The target is urease accessory protein UreE from Halobacteriales.

Target sequence: MSDRVPSDHDAVDTHRVPIEAVGRTDRPRVVLPDAVGLSDGDIVTLALDGDDYEARVETSLDGDRTVTHAADNRRLARERDGENRLAEWVADATVSLGGSAHLDVVTEGHQYGLRTPGTRVVYTATAAPDSSLSDIASDLDG

Starting binder sequence: SIIEKIKQHIYYLFGKKDPKAAKEMVKLVLEYPKNLKEFVKILMKAEEDGLKPKVVLEKMEEVVKNN

Modelled complex:
């Protein structure tokens, strides 16, 4: 079941997050607060101004949880391959490297959104499944 | 139940994009419980590769034609 949920709805938890340059490159790094409950290696749906992509959570050398890549599907996100949709979004948005964005928690552990400050986005919040497809496959074998 | 979990995943993956295709996929899951393993494999591939709902439905329909 899915619901349309605006970014300013009480159920959406919003964090201000820095957008940094990776080293001396133009590659963006979004620094995630501990409060959003994400671990190294997690793959989540990340909406960029309302358009859905997939992102893999990484740990920086400083120990921060970060995202540096967003991709068209989970395989590309895991491999950090294909077009970097996060880099495209930063290039097209009013958010500059060294600035910040709003990170919306739509469904903790599953759906998040990034938006430029002062914008409003309507998300389609999808109820997270209780178990993975891999778990279901294992149960069918067993 | 396993069937309810599979239904949750179908709606999670496809309910927003193509509700009609999602409903048809659920009908196949309910009608052909002997093919659940094959359906789950298709759904896993779809989740990983971002397959479109109509492609997934077609693949599921191919599974039942071979019964």
């Amino acid at each position: 079941m899915s619901d349309r949920v605006p970014s300013d709805h009480d159920a959406v938890d919003t964090h201000r997050v820095p957008i940094e340059a990776v080293g001396r490159t133009d590659r963006p790094r979004v620094v995630l607060p501990d409060a959003v409950g994400l671990s190294d290696g997690d793959i989540v749906t990340l909406a960029l101004d309302g358009d859905d992509y997939e992102a893999r959570v990484e740990t920086s050398l400083d120990g921060d949880r970060t995202v540096t890549h967003a991709a068209d599907n989970r395989r590309l996100a895991r491999e950090r391959d294909g077009e970097n949709r996060l880099a495209e979004w930063v290039a097209d948005a009013t958010v500059s490297l060294g600035g910040s964005a709003h990170l919306d928690v739509v469904t903790e552990g599953h759906q998040y959104g990034l938006r430029t400050p002062g914008t409003r986005v309507v998300y389609t919040a999808t109820a997270a499944p209780d178990s993975s497809l891999s778990d279901i496959a294992s149960d069918l074998d067993g | 139940s396993i069937i309810e979990k599979i239904k949750q995943h179908i709606y999670y993956l496809f309910g927003k994009k193509d509700p009609k295709a999602a409903k048809e996929m659920v009908k196949l899951v309910l009608e052909y419980p002997k093919n659940l393993k094959e359906f789950v494999k298709i759904l896993m591939k779809a989740e990983e590769d971002g397959l479109k709902p109509k492609v997934v439905l077609e693949k599921m329909e191919e599974v039942v034609k071979n019964n």

All structures here are computed, and every effect on binding is a prediction rather than a measurement.

## Mutant 1: I2->V

The starting minibinder is the first reference. I2->V shortens a residue on its first helix that rests against target L140. Predicted binding is essentially unchanged, and the reference stays. Valine still reaches L140, while binder V40 picks up target I136, so the extra methyl group of isoleucine appears dispensable.

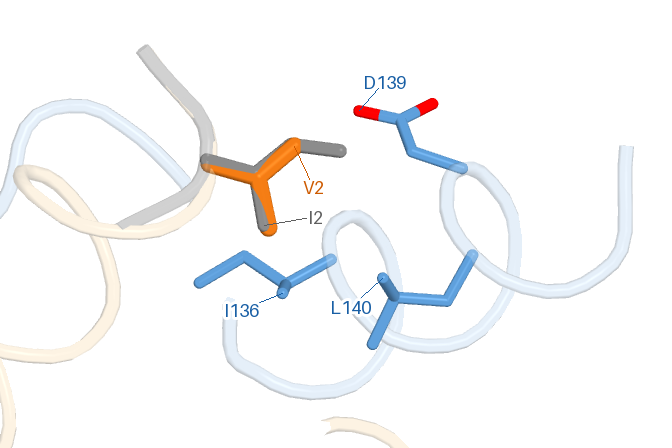
I2->V beside target I136, D139 and L140, with the old side chain gray, the new one orange and target residues blue. Each close-up shows one of several predicted models, with close polar atoms joined by dashes; a bond that most other predictions lack is treated as absent in the text.

## Mutant 2: M44->R, E48->Q

On binder helix 3, M44 covers target L133 and S134, while E48 forms a salt bridge with target R78 and backbone hydrogen bonds with R74 and R75. The pair of mutations is predicted to weaken binding greatly and is dropped. No reliable pose emerges. Adding a positive charge and removing a negative one near these arginines plausibly spoils the electrostatic match, though neither mutation is tested alone.

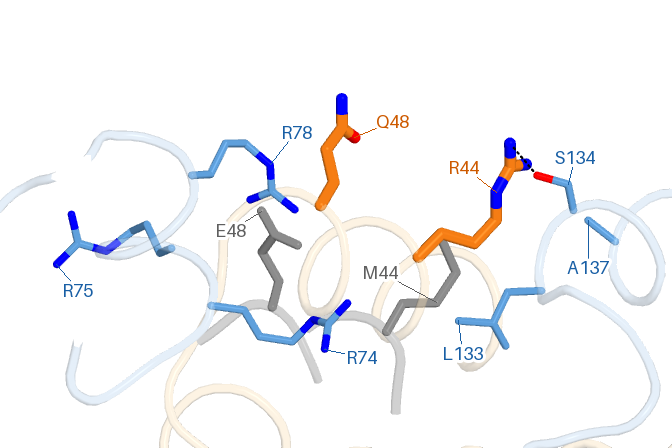
M44->R and E48->Q with target R74, R75, R78, L133 and S134.

## Mutant 3: Q8->M, D49->G

Binder Q8, on helix 1, only grazes target P129 and D130. Binder D49, on helix 3, pairs with target R75 and hydrogen bonds to N73 through its backbone. This mutant ranks far worse than the reference, and its placement on the target is uncertain. Glycine removes the carboxylate and may loosen the helix, a likely cause, although methionine could contribute.

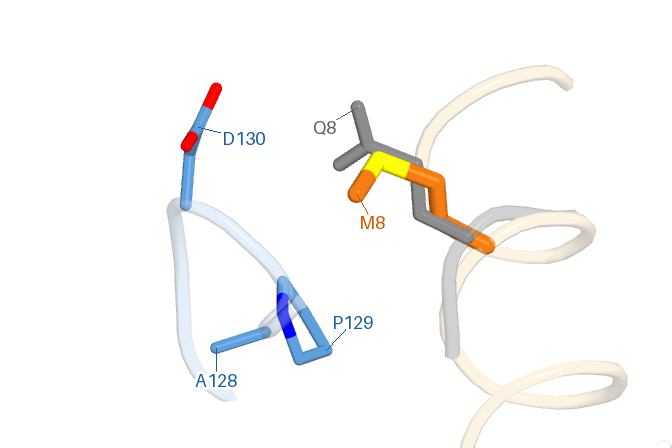
Q8->M near target A128, P129 and D130.

## Mutant 4: G15->Y, E47->Q, E48->D, K54->E

Binder G15 (helix 1) and K54 (helix 4) have no lasting target contacts. Binder E47 lies against target R74 and L133, and its neighbor E48 engages the arginine cluster. Together the mutations are predicted to strengthen binding, and all four enter the new reference.

Binder Y15 and Y11 now touch target M1, while binder M44 loses target S134. Q47 and D48 preserve their predecessors' contacts, and E54 stays off the interface. The added packing or the shorter acid at 48 may help, but the gain cannot be assigned to one mutation.

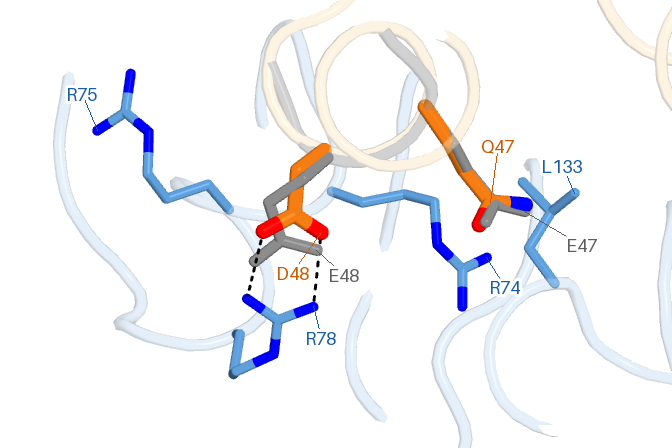
E48->D and E47->Q with target R74, R75, R78 and L133.

## Mutant 5: H9->E, Y12->F

On binder helix 1, H9 touches target P129, S132 and L133 and hydrogen bonds to the S131 backbone. Binder Y12 lies along target T126, A128 and P129. The mutant ranks about level with the reference and is not kept.

E9 loses the hydrogen bond and meets target P129, L133 and I136; F12 meets target H110, T126 and P129. Binder K5 gains a salt bridge to target D139 and binder Q8 a hydrogen bond to target D130, while D48 loses its packing against target R75. Gains and losses seem to cancel.

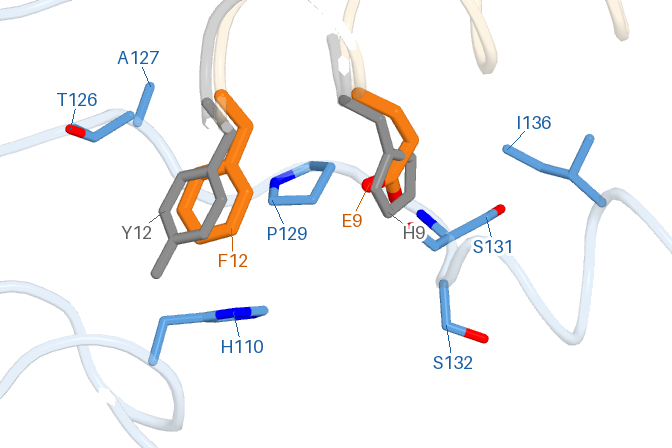
Y12->F and H9->E with target H110, T126, P129, S131 and I136.

## Mutant 6: I6->E, L36->M

Binder I6, on helix 1, sits against target I136, and binder L36, on helix 3, against target L140. Predicted binding is weaker, so the reference stands. M36 retains its partner, but E6 only brushes target L133 and I136. The likelier cost is putting a carboxylate where two hydrophobic surfaces meet.

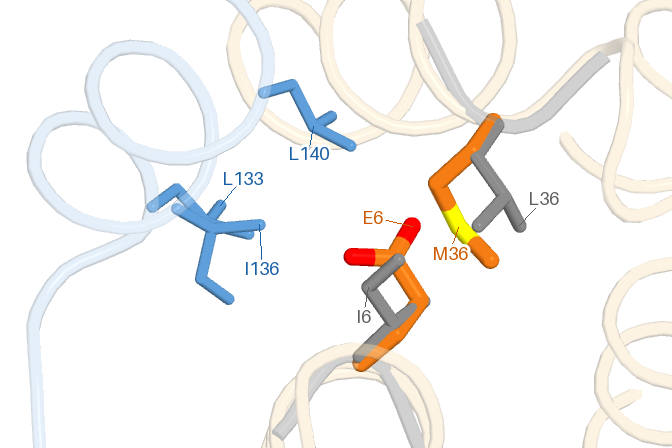
L36->M and I6->E with target L133, I136 and L140.

## Mutant 7: I6->V, H9->L, D48->V, D49->R

Binder I6 contacts target I136, H9 holds the target loop around S131, and the binder's acids D48 and D49 pair with target R78 and R75. The result is a much poorer predicted binder, with no dependable pose. Losing both acids and bringing an arginine toward the target's own probably turns attraction into repulsion. Leucine also cannot make histidine's side-chain hydrogen bonds.

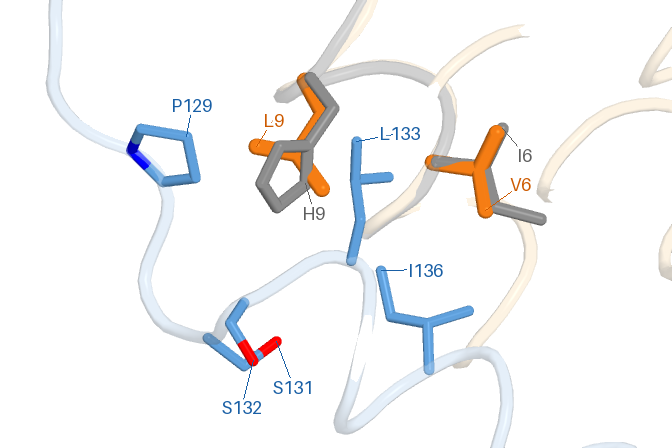
H9->L and I6->V, laid onto the reference pose, with target P129, S131, L133 and I136.

## Mutant 8: I2->W, K5->T, L36->Y, Q47->I

In the reference, I2 touches target D139 and L140, K5 target I136, L36 target L140, and Q47 target R74 and L133. The combination is computed to be highly unfavorable, and no trustworthy complex forms. Two large aromatics might crowd L140, and position 47 loses its polar group, but this mutant cannot separate those effects.

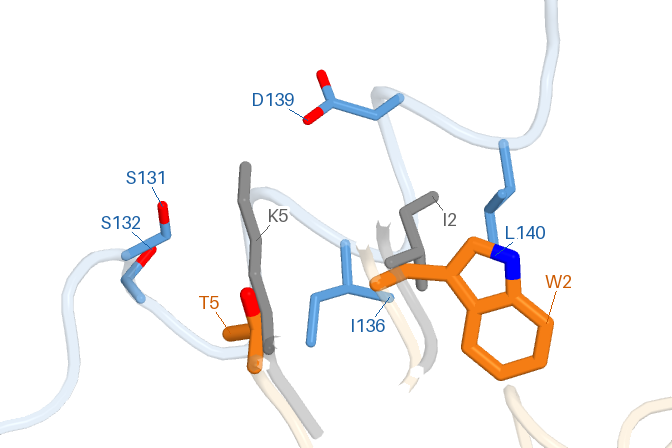
K5->T and I2->W near target S131, I136, D139 and L140.

## Mutant 9: I6->K, Y15->Q

These helix 1 mutations replace the binder residues that lean on target I136 and M1, respectively. Predicted binding is far weaker, and the binder finds no well-defined position. As with I6->E, a charge at position 6 probably suits the hydrophobic I136 poorly. Losing the ring at 15 may add to the cost.

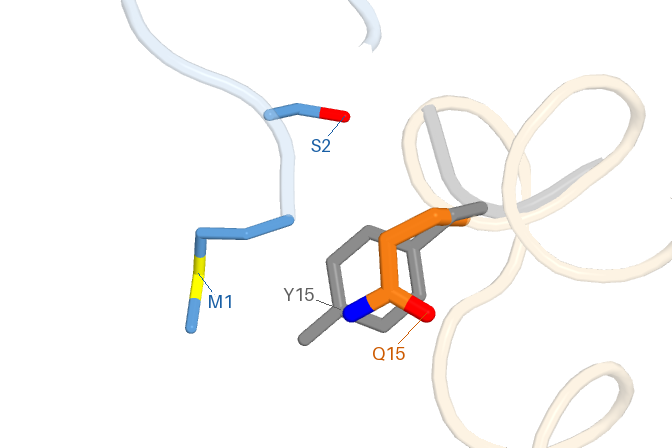
Y15->Q beside target M1 and S2.

## Mutant 10: I2->M, Y15->L, E31->K, Q47->E

Binder I2 meets target D139 and L140, Y15 meets target M1, and Q47 meets target R74 and L133. E31, on binder helix 2, has no steady partner. Predicted binding holds roughly steady, and the reference is retained.

M2 adds target I136, L15 and E47 keep the old contacts, K31 stays clear, and binder M44 regains target S134. Positions 2 and 15 appear to accept other hydrophobic residues, and 47 either glutamate or glutamine.

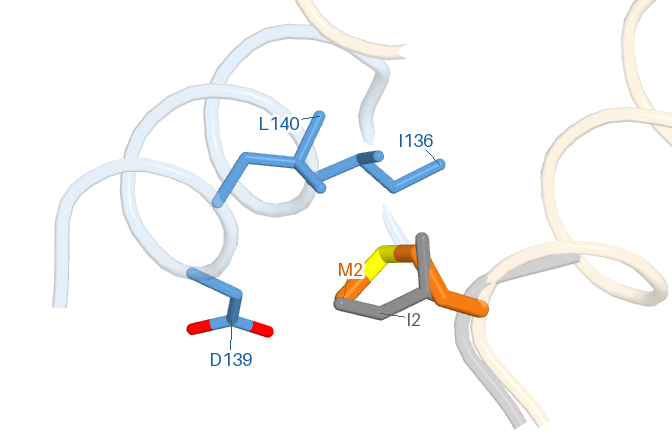
I2->M with target I136, D139 and L140.

## Mutant 11: I6->V, Y15->F, L36->P, D48->N

Binder I6, Y15 and L36 rest on target I136, M1 and L140, respectively, and binder D48 pairs with target R78. This set ranks worse and is discarded.

V6 and F15 make only glancing contact. P36 still touches L140, but binder K37 no longer does. N48 trades the salt bridge for a hydrogen bond and loses the backbone bond to target R74. Looser packing, the missing charge and a proline in a helix could each contribute.

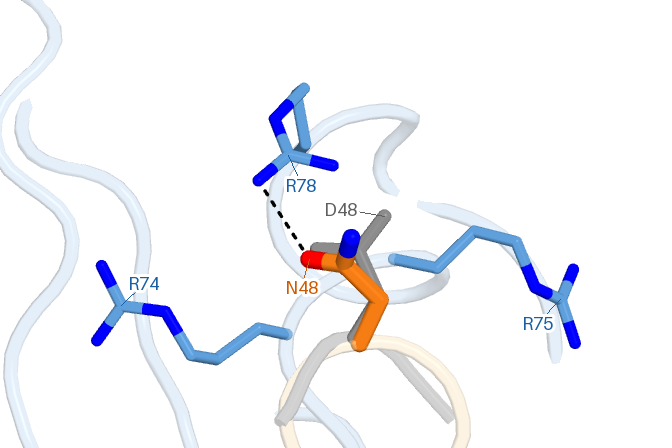
D48->N facing target R74, R75 and R78.

## Mutant 12: Q47->I

This single mutation alters the helix 3 residue lying against target R74 and L133. It is predicted to weaken binding sharply, leaving no credible pose. Glutamine and glutamate both offer a flexible stem with a polar tip, which probably suits a spot shared by a leucine and an arginine better than a beta-branched hydrocarbon does. Q47->I could by itself account for mutant 8.

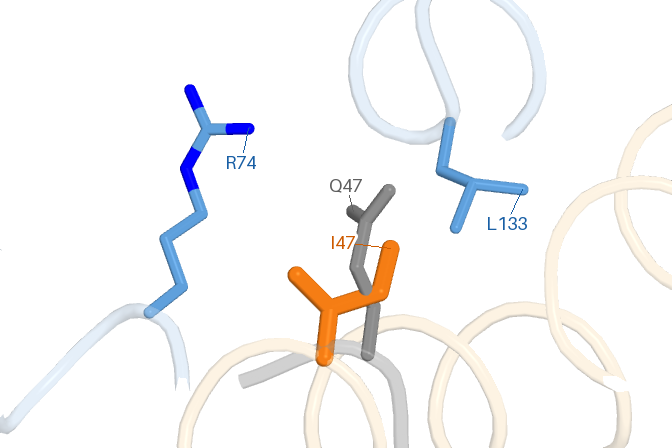
Q47->I with target R74 and L133.

## Mutant 13: K37->M, L43->F

On binder helix 3, K37 touches target L140 and forms a salt bridge with D141, while L43 contacts target L133. The mutations are computed to be about neutral and are not carried forward. M37 lies against target A137, L140 and D141, and F43 keeps L133. Extra packing may offset the lost salt bridge.

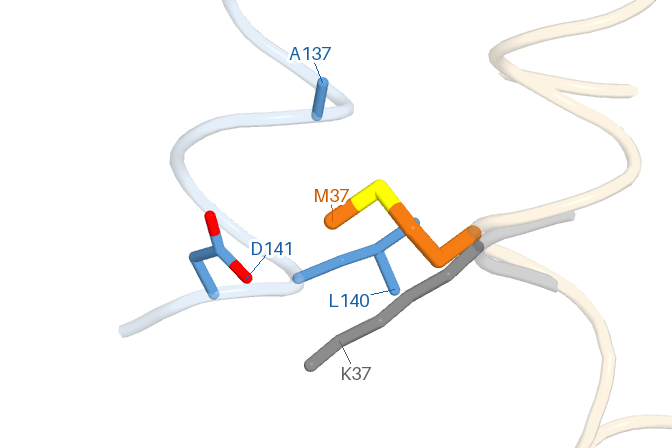
K37->M beside target A137, L140 and D141.

## Mutant 14: H9->N, D48->G

Binder H9 hydrogen bonds to the backbone of target S131, and binder D48 engages target R74, R75 and R78. The mutant ranks far below the reference, and its bound arrangement is unresolved. Glycine cannot form the salt bridge and may loosen the backbone that bonds to R74 and R75, though this pair alone cannot show which mutation is responsible.

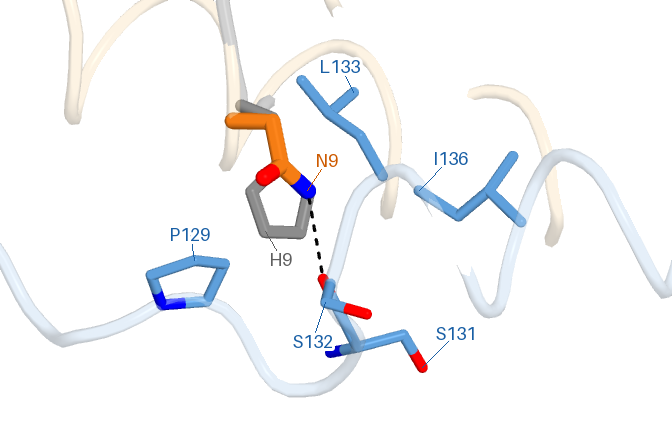
H9->N near target P129, S131, S132 and L133.

## Mutant 15: I6->F, V40->M, L43->V, Q47->W

All four binder positions face the same target helix: I6 at target I136, V40 at A137 and L140, and L43 and Q47 at L133, with Q47 also touching target R74. Predicted binding is much weaker, and no pose is reliable enough to interpret. Three larger side chains may overfill the interface, and position 47 again loses its flexible polar residue.

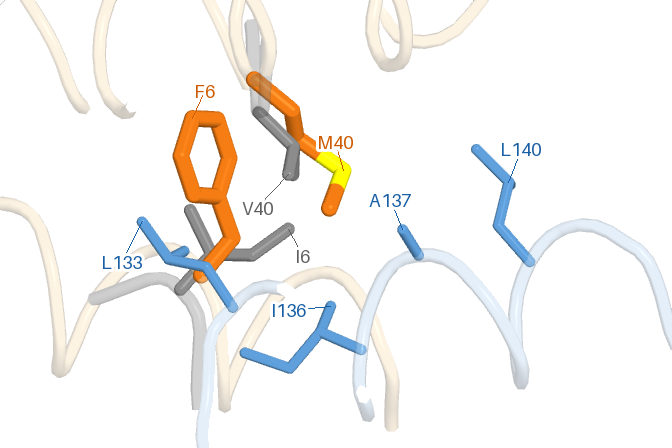
V40->M and I6->F with target L133, I136, A137 and L140.

## Mutant 16: H9->N

Here the only residue replaced is binder H9, which contacts target P129, S131, S132 and L133. The mutant is a better predicted binder and becomes the reference.

N9 keeps the S131 backbone hydrogen bond and the contacts with P129 and L133, but leaves S132. Binder K5 now touches target S131, and binder Q8 both packs against and hydrogen bonds to target D130. The smaller amide may let helix 1 settle closer to this loop. The result also points to D48->G as the damaging mutation in mutant 14.

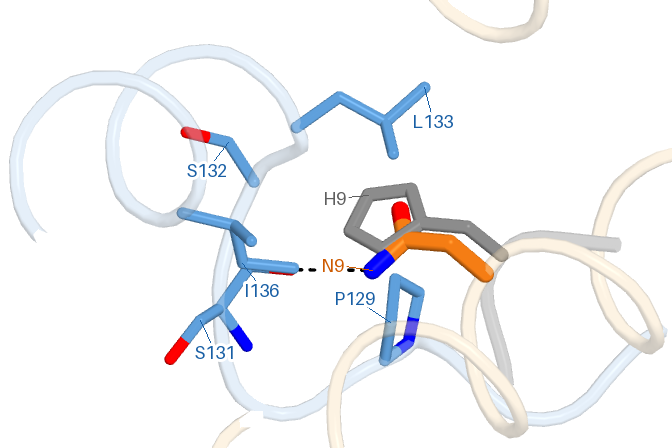
H9->N with target P129, S131, S132, L133 and I136.

## Mutant 17: L13->I, E61->K

Binder L13, on helix 1, only skims target L133, and E61, on binder helix 4, makes no regular target contact. The pair is computed to be favorable, and both mutations join the reference. I13 remains marginal and K61 stays off the interface, although binder Y12 gains target H110. The contacts do not clearly explain the improvement.

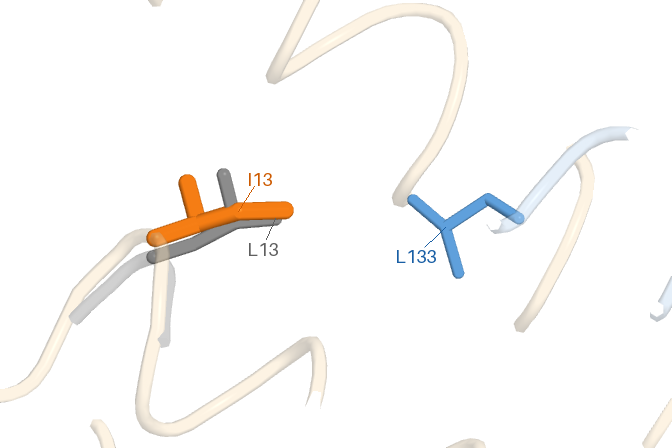
L13->I near target L133.

## Mutant 18: Y12->H, L36->W, M44->L, D48->H

Binder Y12 spans target H110, T126, A128 and P129. On helix 3, L36 meets target L140, M44 target L133 and S134, and D48 the target's arginines. The mutant ranks much worse, so the reference is unchanged. No convincing pose is found. Removing the acid at 48 fits the earlier losses, but any of the packing changes may also matter.

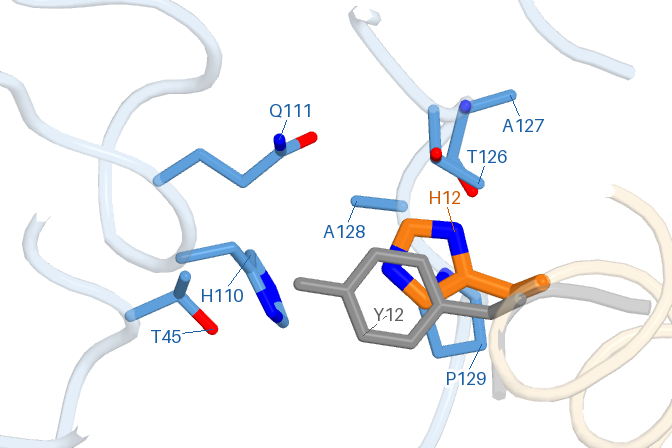
Y12->H, laid onto the reference pose, with target H110, T126, A128 and P129.

## The final design

Mutant 17 is the best design overall, with predicted binding far stronger than at the start and a confidently modeled interface. It carries H9->N, L13->I, G15->Y, E47->Q, E48->D, K54->E and E61->K.

Final binder sequence: SIIEKIKQNIYYIFYKKDPKAAKEMVKLVLEYPKNLKEFVKILMKAQDDGLKPEVVLEKMKEVVKNN

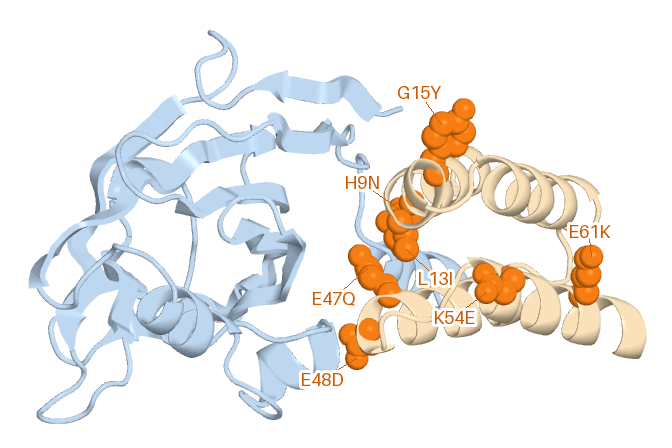
The final complex, with the target pale blue, the binder pale orange and side chains that differ from the start as orange spheres.

## What the target wants

The predictions favor a hydrophobic face against target L133, I136, A137 and L140, supplied by binder I2, I6, L36, V40, L43 and M44. Position 2 tolerates valine or methionine, and methionine at 37 with phenylalanine at 43 is neutral. Isoleucine is the safest choice at 6, since every mutant replacing it ranks worse, though always with other mutations present. New charges at 6 or 44, or several bulkier residues at once, are best avoided.

At target R74, R75 and R78, the predictions favor acids at binder 48 and 49 and glutamine or glutamate at 47. Every mutant lacking either acid is a poorer predicted binder, and the clearest individual liabilities are isoleucine at 47 and glycine at 48.

Along the target loop from T126 to S132, the favored binder residues are tyrosine or phenylalanine at 12 and asparagine at 9, a compact hydrogen-bonding partner for the target S131 backbone. Binder Q8 bonds to target D130, and binder K16 forms a salt bridge with target D52, although no mutant tests K16.